Shaping a minibinder against a Bacteroidales nuclease domain

A tyrosine on a loop of the target stood out at this site, because both helices of the starting binder reached it. The target was the Phage-Barnase-EndoU-ColicinE5/D-RelE like nuclease 3 domain-containing protein from Bacteroidales, and its partner was a 64-residue minibinder. Every structure and binding effect described here was computed, and none was measured.

The target sequence, possibly one domain of the protein: MADSEKYYGELMVVKDHTEEDLRRIWAEEYCRKVIKTHDGIRVHFYDSNFDHAFYESSVRNGSSNKPKSKDIFSPRRAARMMWIKDVLADKEAKMYVGYDSKIKGYTRSKRVSVVKGDYVVVIQLYKKDQARFITAYVADNSISKITSGPEWTPEKTEK

The starting binder: QSSYEDFLDRFKSIINRLFDFYNYLYDYFYENDSSSFWSSEIEERLDEFLDFINYLQELYDELA

This is the structural model for those sequences.
Amino acid sequence: MADSEKYYGELMVVKDHTEEDLRRIWAEEYCRKVIKTHDGIRVHFYDSNFDHAFYESSVRNGSSNKPKSKDIFSPRRAARMMWIKDVLADKEAKMYVGYDSKIKGYTRSKRVSVVKGDYVVVIQLYKKDQARFITAYVADNSISKITSGPEWTPEKTEK
Amino acid sequence: QSSYEDFLDRFKSIINRLFDFYNYLYDYFYENDSSSFWSSEIEERLDEFLDFINYLQELYDELA
């Protein structure tokens, strides 16, 4: 279903790459490039974003007992690596104010979810027209929560 | 050249560690600062720190 929809073309063939190759591609295509949203927000990427964006929790039935860390590499997320810049540049992608699970709300949230279908890229604004990348993923169960939040609108008339 | 490459490797490593420290500070203060005065001032300092890290990244890109 979601994997059959190719919003931005073919997926990367992850099995043809070592993790080191994928980290190098991440650095070259995101960390060392100027990437902007379609409305001009510069998004900054860092090498360590790889660990957060392309790993998932290894929870196998212990979810009730211990805090979870992202310690299992996710080929599904990695296959969509090149989609991240495509969805950010896409005028048809919808943008929502991000829910902050630590404060349980939208108050003071500088996070923006950029959404195409069920694909989500999360960025965090930190100054006018500047953001940092947070994560990206296919939203299996959370898409309705994301799209029910306030739509994000830039202050385009000004500054 | 190998000396210059060692410099670049160290510079990139420092940038990555600074960003990791920024994330640590952000999580710590964001979770623990509920007053509007402290939140605003802390946010400004963290935003300035990230902006400096981004400056270092751009400098690295020019040198690499």

That tyrosine was the target's Tyr46, and the site also offered Tyr126 and many basic side chains. In each round a script mutated the best design so far, which we will call the reference. Mutations always refer to the binder.

Round one paired F19Y/S40D. Phe19, in helix 1, rested against the target's Tyr46, while Ser40, in helix 2, had no lasting partner. The modelled interface improved, and both mutations were carried forward. Tyr19 kept the ring contact and added a hydrogen bond to the target's Arg132, and Asp40 formed a salt bridge with its Arg108. The binder's Gln57 also found the target's backbone. Each mutation supplied a plausible partner for an arginine, so neither could take the credit alone.

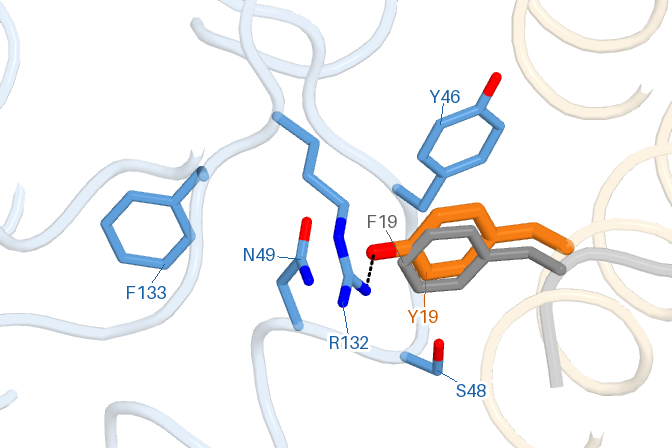
F19Y, with the old side chain gray, the new one orange, and target residues including Tyr46 and Arg132 blue. Each close-up shows one of several predicted models, with close polar atoms joined by dashes; the text counts only contacts that most of the models share.

In round two, Y22F took the hydroxyl off a helix 1 tyrosine that lay against the target's Arg132. The calculation strongly disfavored it. Phe22 still met that arginine, although the binder's Leu50 no longer did. The hydroxyl apparently mattered, but these contacts hardly explained so large a loss.

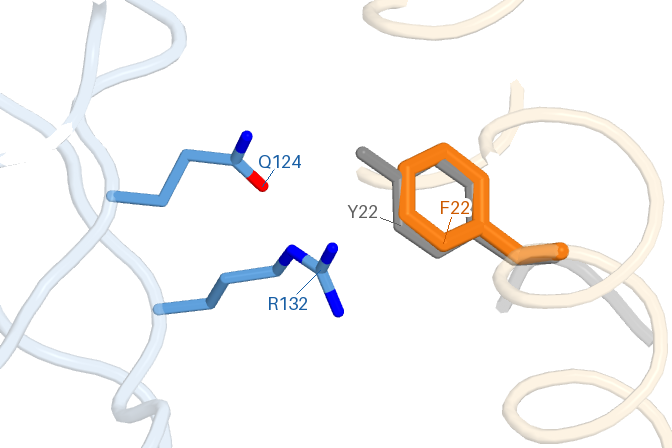
Y22F beside the target's Gln124 and Arg132.

Next came L50P/E58R in helix 2, where Leu50 touched the target's Tyr126 and Arg132, and Glu58 paired with its Arg42. The modelled interface deteriorated, so the reference stood. Pro50 reached only Tyr126, Arg58 found no stable partner, and helix 1 lost contacts with the target's Asp47 and Ser48 while gaining others. Proline may have strained the helix, and the reversed charge may have repelled Arg42.

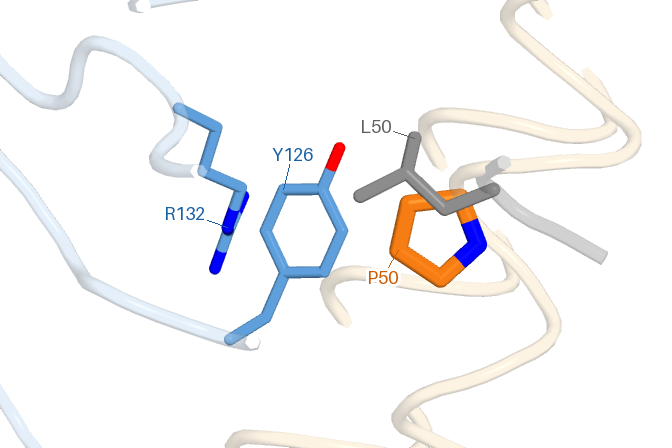
L50P with the target's Tyr126 and Arg132.

Round four tried D47F/Q57W. The binder's own Asp47 sat against the target's Tyr126, while Gln57 hydrogen-bonded to the target's backbone at Cys31 and Phe45 and touched its Tyr46. This pair was heavily disfavored, and the binder could no longer be placed reliably. Two bulky rings in place of polar groups may have been more than the surface could accommodate.

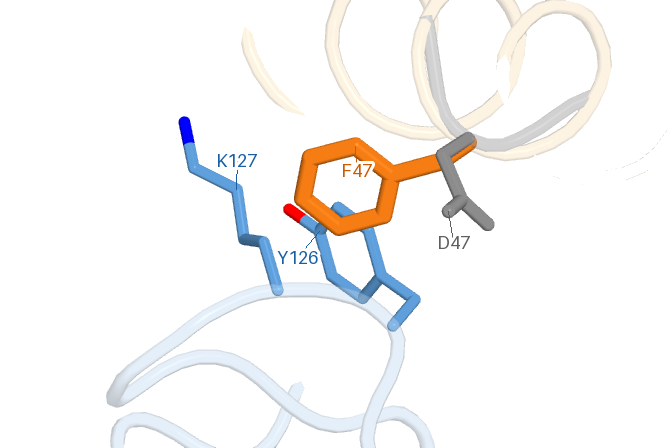
D47F overlaid on the earlier pose, near the target's Tyr126 and Lys127.

With Y26D, round five changed a helix 1 tyrosine that both leaned on the target's Gln124 and hydrogen-bonded to it. The modelled interface deteriorated sharply, leaving no trustworthy arrangement to inspect. Aspartate probably lacked the reach and the broad face of the ring.

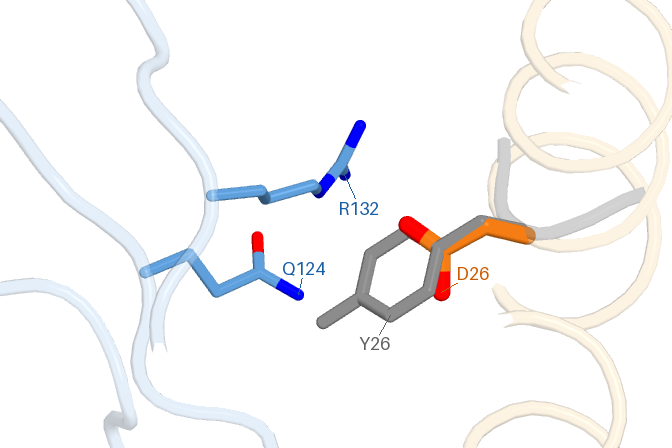
Y26D superimposed on the earlier pose, with the target's Gln124 and Arg132.

Round six made Q57L alone, at the glutamine that bonded to the backbone of the target's Cys31 and Phe45. It was disfavored by a wide margin. Leu57 only grazed those residues and Tyr46. Leucine is close to glutamine in size but has no side-chain hydrogen bonds to offer, which suggested that this exposed backbone preferred a polar neighbor.

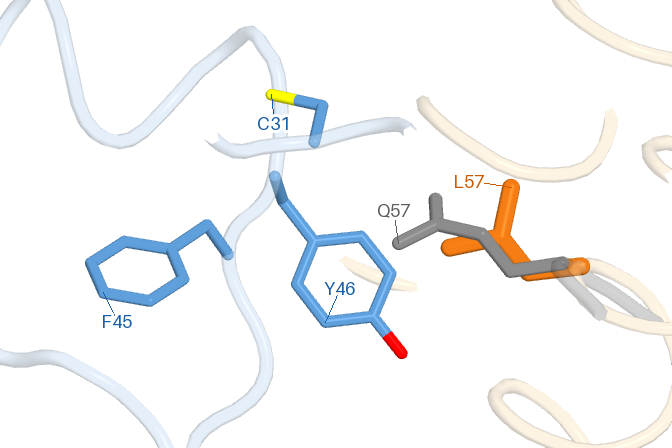
Q57L among the target's Cys31, Phe45 and Tyr46.

Then D51Y replaced a helix 2 aspartate that made a hydrogen bond to the target's Tyr126 and a salt bridge to its Lys127. The calculation strongly disfavored the variant and gave no dependable binding geometry. Losing a compact negative charge beside the lysine was a likely cause.

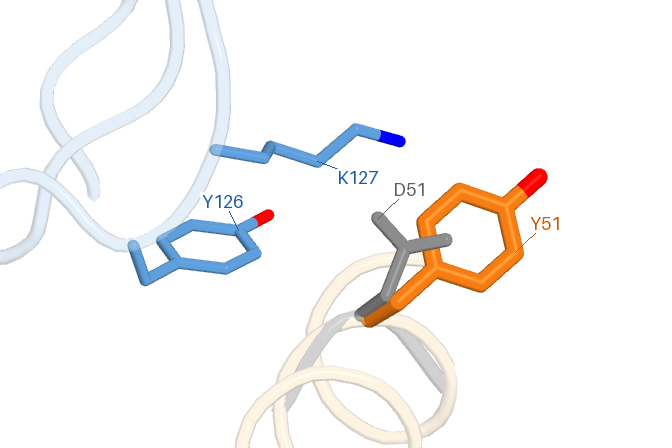
D51Y laid onto the earlier pose, by the target's Tyr126 and Lys127.

In round eight, L50Q put an amide where leucine had nestled against the target's Tyr126 and Arg132. The modelled interface deteriorated severely, and the binder's position became uncertain. A tyrosine ring and the carbon stem of an arginine can form a greasy ledge, which presumably suited leucine better than glutamine.

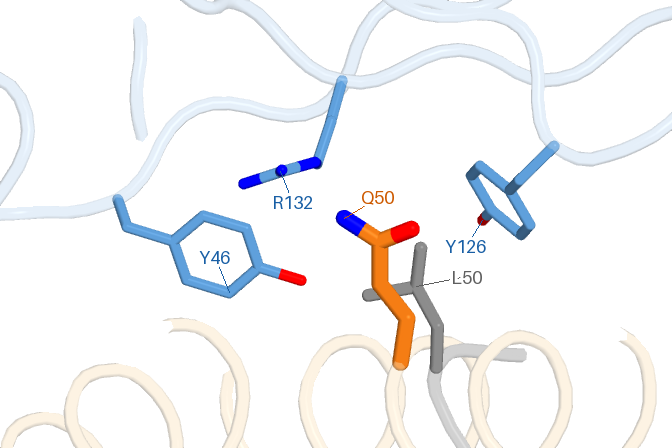
L50Q with the target's Tyr46, Tyr126 and Arg132.

Round nine, Y26K, returned to the tyrosine on the target's Gln124. Lysine was strongly disfavored, with no convincing complex emerging. Since opposite charges had fared alike here, the simplest reading was that the tyrosine itself was being missed.

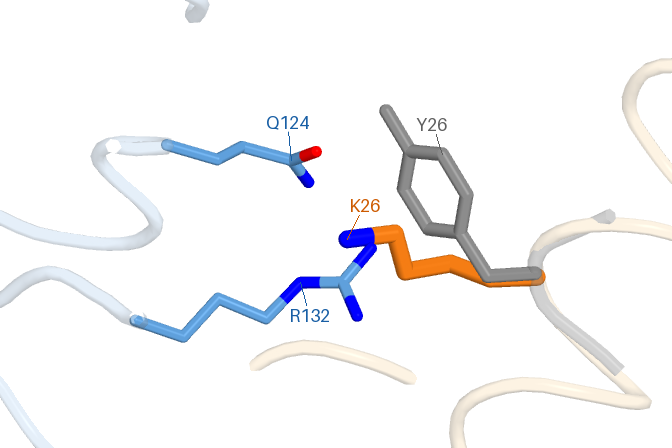
Y26K overlaid on the earlier pose, beside the target's Gln124 and Arg132.

One helical turn along, Y30R changed a tyrosine that lay against the target's Asp100 and hydrogen-bonded to it. The modelled interface deteriorated greatly, and no reliable placement was found. Arginine could in principle have paired with that aspartate, but the same target loop carries Lys102, and a neutral ring may have fitted the mixed charges better.

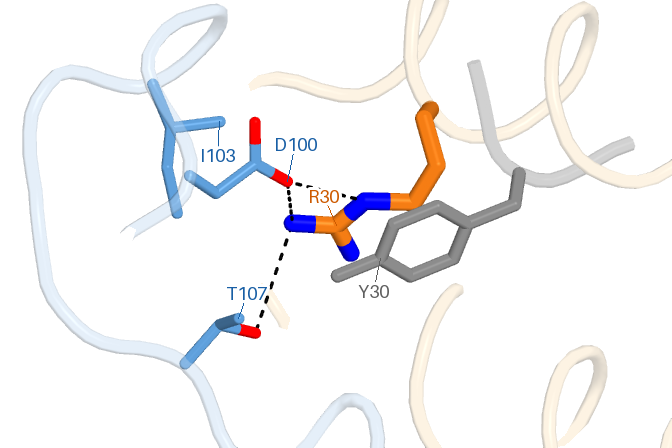
Y30R near the target's Asp100, Ile103 and Thr107.

Round eleven combined N16K/D40E. Asn16 touched and hydrogen-bonded to the target's Asp47, and Asp40 was paired with its Arg108. The calculation heavily disfavored the combination and could not settle the binder with confidence. Both charges looked complementary on paper, so the longer side chains may have fitted poorly, though their effects could not be separated.

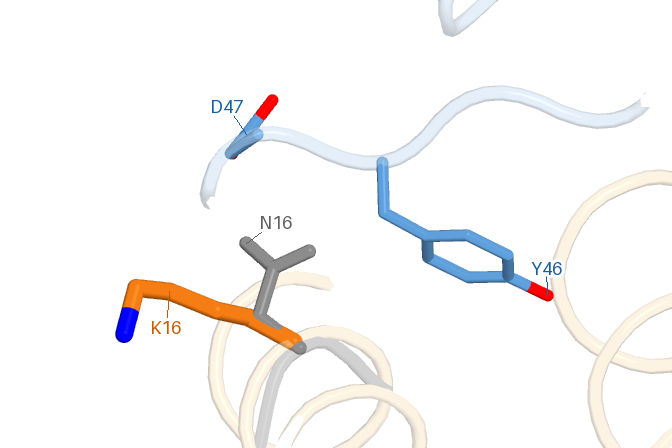
N16K superimposed on the earlier pose, with the target's Tyr46 and Asp47.

Round twelve introduced K12Y, at a helix 1 lysine that by then only brushed the target's Asp47. The modelled interface improved, and this variant replaced the round one design as the reference. Tyr12 lay against the target's Arg32 and Asp47 and hydrogen-bonded to the latter, while the binder's Asn16 moved its bond to that aspartate's backbone. The binder's Glu58 lost its salt bridge. A rigid ring with a hydroxyl seemed to offer more than a flexible, loosely engaged charge.

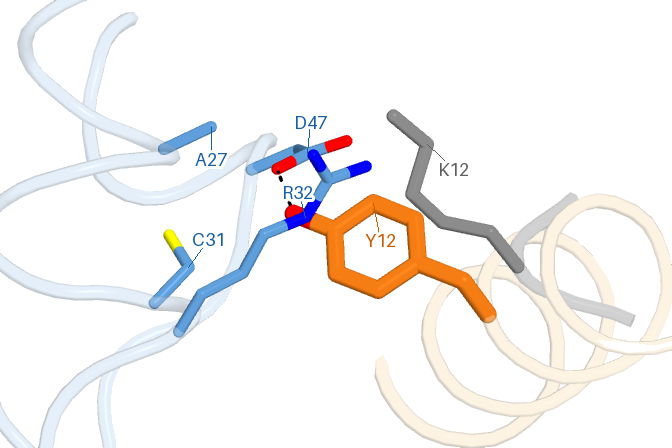
K12Y among the target's Ala27, Cys31, Arg32 and Asp47.

F29Y followed, adding a hydroxyl to a helix 1 phenylalanine with no persistent target contact. It was strongly disfavored. Tyr29 did not engage the target either, yet the binder's Tyr30 lost its hydrogen bonds to the target's Asp100 and Lys102, and the binder's Glu43 parted from the target's Arg108. The effect looked indirect, perhaps a disturbance of the binder's own packing.

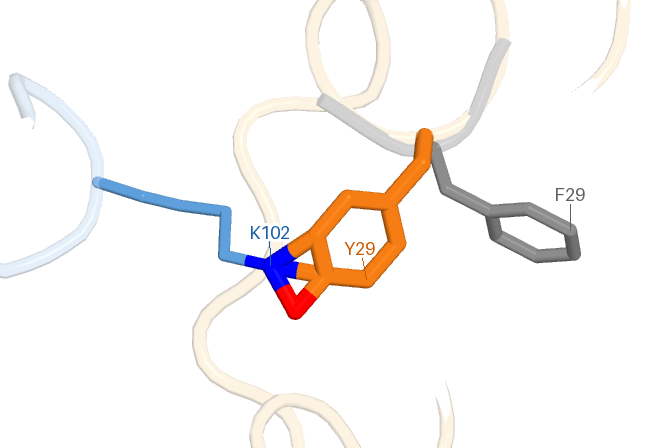
F29Y near the target's Lys102, with the old binder laid onto the new pose.

In round fourteen, D61I replaced an aspartate late in helix 2 that formed a salt bridge with the target's Arg42. The calculation favored it, and it joined the reference. Ile61 settled against the target's Arg32 and Lys33. Meanwhile Arg42 gave up a hydrogen bond with the binder's Gln57 and paired again with the binder's Glu58. Isoleucine probably exploited the long carbon stems of the basic residues while another acid looked after the charge.

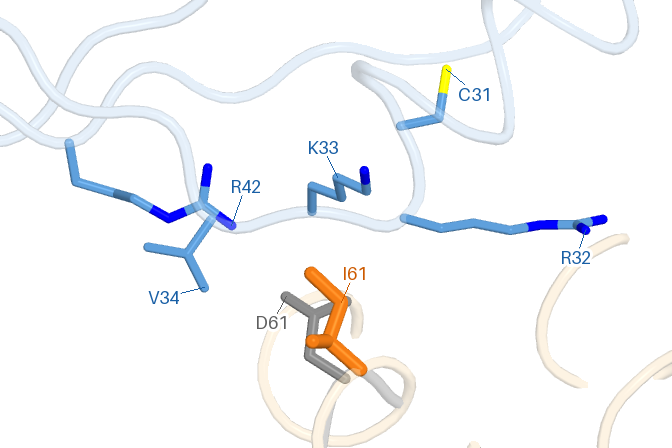
D61I with target residues including Arg32, Lys33 and Arg42.

Round fifteen made A64Q at the binder's C-terminus, where alanine had no regular contact with the target. The modelled interface was essentially unchanged, and the mutation was not kept. Gln64 did hydrogen-bond to the backbone of the target's Arg32, but a bond from a presumably mobile chain end may have been worth little.

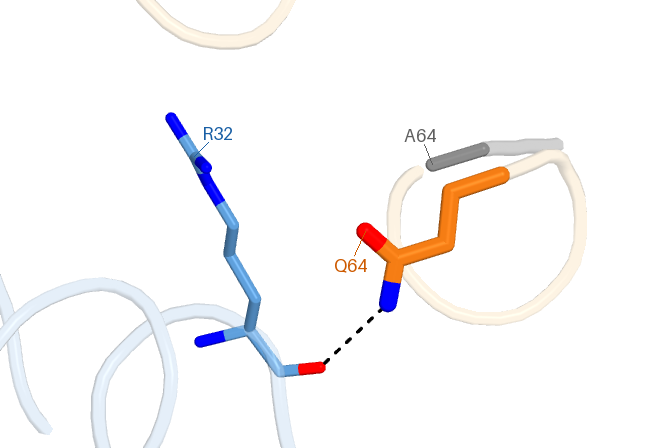
A64Q beside the target's Arg32.

Round sixteen shortened two side chains with E43D/Q57N. Glu43 bridged the target's Arg108 and Lys110, and Gln57 bonded to its His44 and the backbone of its Cys31 and Phe45. The calculation had no real preference, and the reference stayed. Asp43 held only Lys110, Asn57 touched Tyr46 without the former bonds, and the binder's Tyr19 gained a hydrogen bond to the target's Asn49. Those backbone bonds thus seemed dispensable in this setting, perhaps because a small amide still suited the polar surroundings.

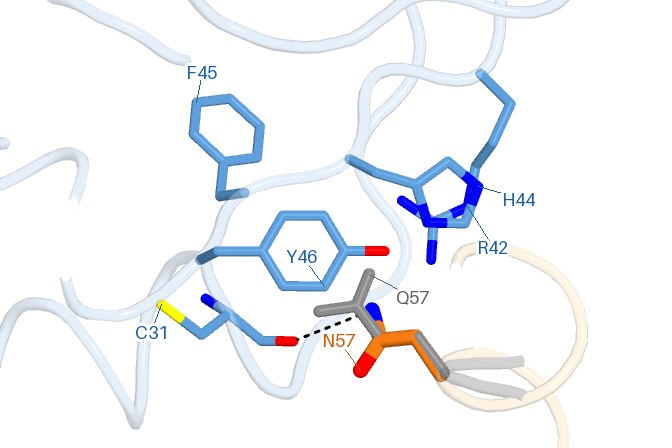
Q57N with target residues including Cys31, His44, Phe45 and Tyr46.

Round seventeen brought D51M/Q57Y. Asp51 engaged the target's Tyr126 and Lys127, and Gln57 still had its bonds to the target's Cys31, His44 and Phe45. The modelled interface deteriorated markedly. Met51 touched both old partners but made neither the hydrogen bond nor the salt bridge, while Tyr57 kept the Cys31 backbone bond and leaned on Tyr46. The lost charge could have explained this, as with D51Y, but so could the added bulk at position 57.

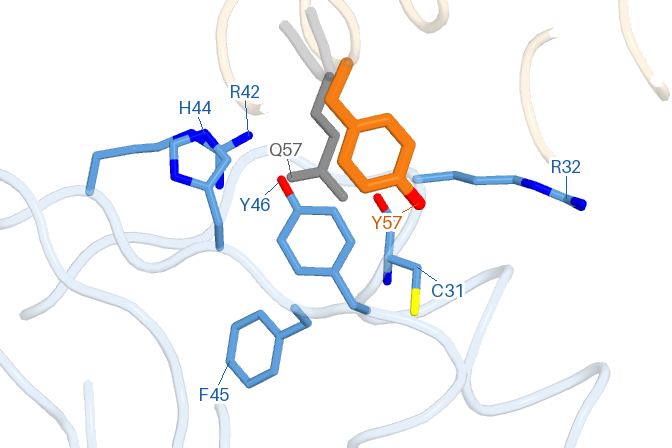
Q57Y amid target residues including Cys31, His44, Phe45 and Tyr46.

Round eighteen tested Y12Q/D20E. Tyr12 spread across the target's Cys31, Arg32 and Asp47, and Asp20 hydrogen-bonded to its Ser48. The pair was disfavored by the calculation and set aside. Gln12 scarcely reached Arg32, and Glu20 merely skimmed Ser48. Losing the ring, lengthening the acid, or both may have loosened this stretch of helix 1.

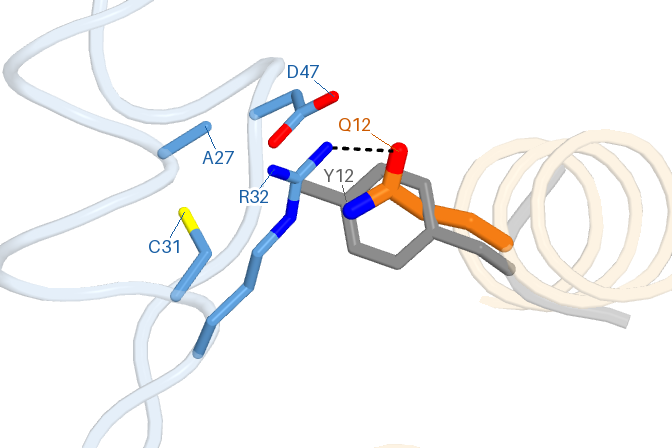
Y12Q near the target's Ala27, Cys31, Arg32 and Asp47.

The best design overall was therefore the reference from round fourteen, carrying K12Y/F19Y/S40D/D61I. The calculation favored it greatly over the start and predicted its interface with confidence.

Its sequence: QSSYEDFLDRFYSIINRLYDFYNYLYDYFYENDSSSFWSDEIEERLDEFLDFINYLQELYIELA

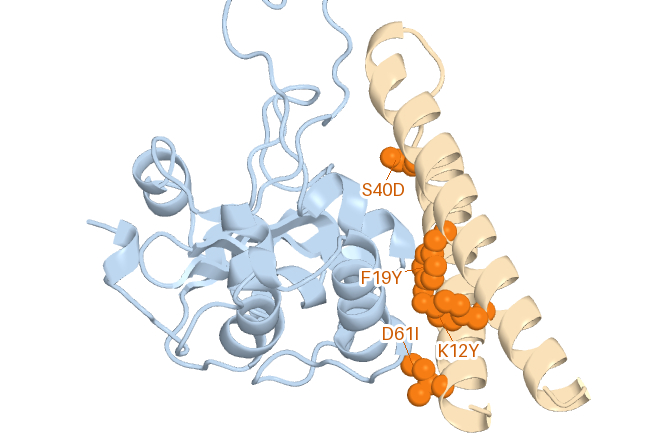
The whole final complex, with the target pale blue, the binder pale orange, and side chains that differ from the start as orange spheres.

So what did this target want? Along binder helix 1, the predictions favored tyrosines: Tyr12 against the target's Cys31, Arg32 and Asp47, Tyr22 and Tyr26 at its Gln124, and Tyr30 at its Asp100. In the final model Tyr22 hydrogen-bonded to Gln124, a possible reason why phenylalanine had been a poor substitute. The binder's Tyr19 covered the target's Tyr46, though it was only ever introduced together with Asp40. Between the rings, the binder's short, polar Asn16, Asp20 and Asn23 supplied hydrogen bonds.

Along helix 2, the favored design set acids at positions 40, 43, 47, 51 and 58 opposite the target's Arg108, Lys110, Lys127 and Arg42. The predictions preferred leucine at 50 against the target's Tyr126 and Arg132, a modest amide at 57, and isoleucine at 61 against its Arg32 and Lys33. They argued against charges at binder positions 26 and 30, a hydroxyl at 29, glutamine at 50, leucine at 57 and giving up the acid at 51. Proline at 50 and large rings at 57 also looked worth avoiding, although each was seen only alongside another mutation.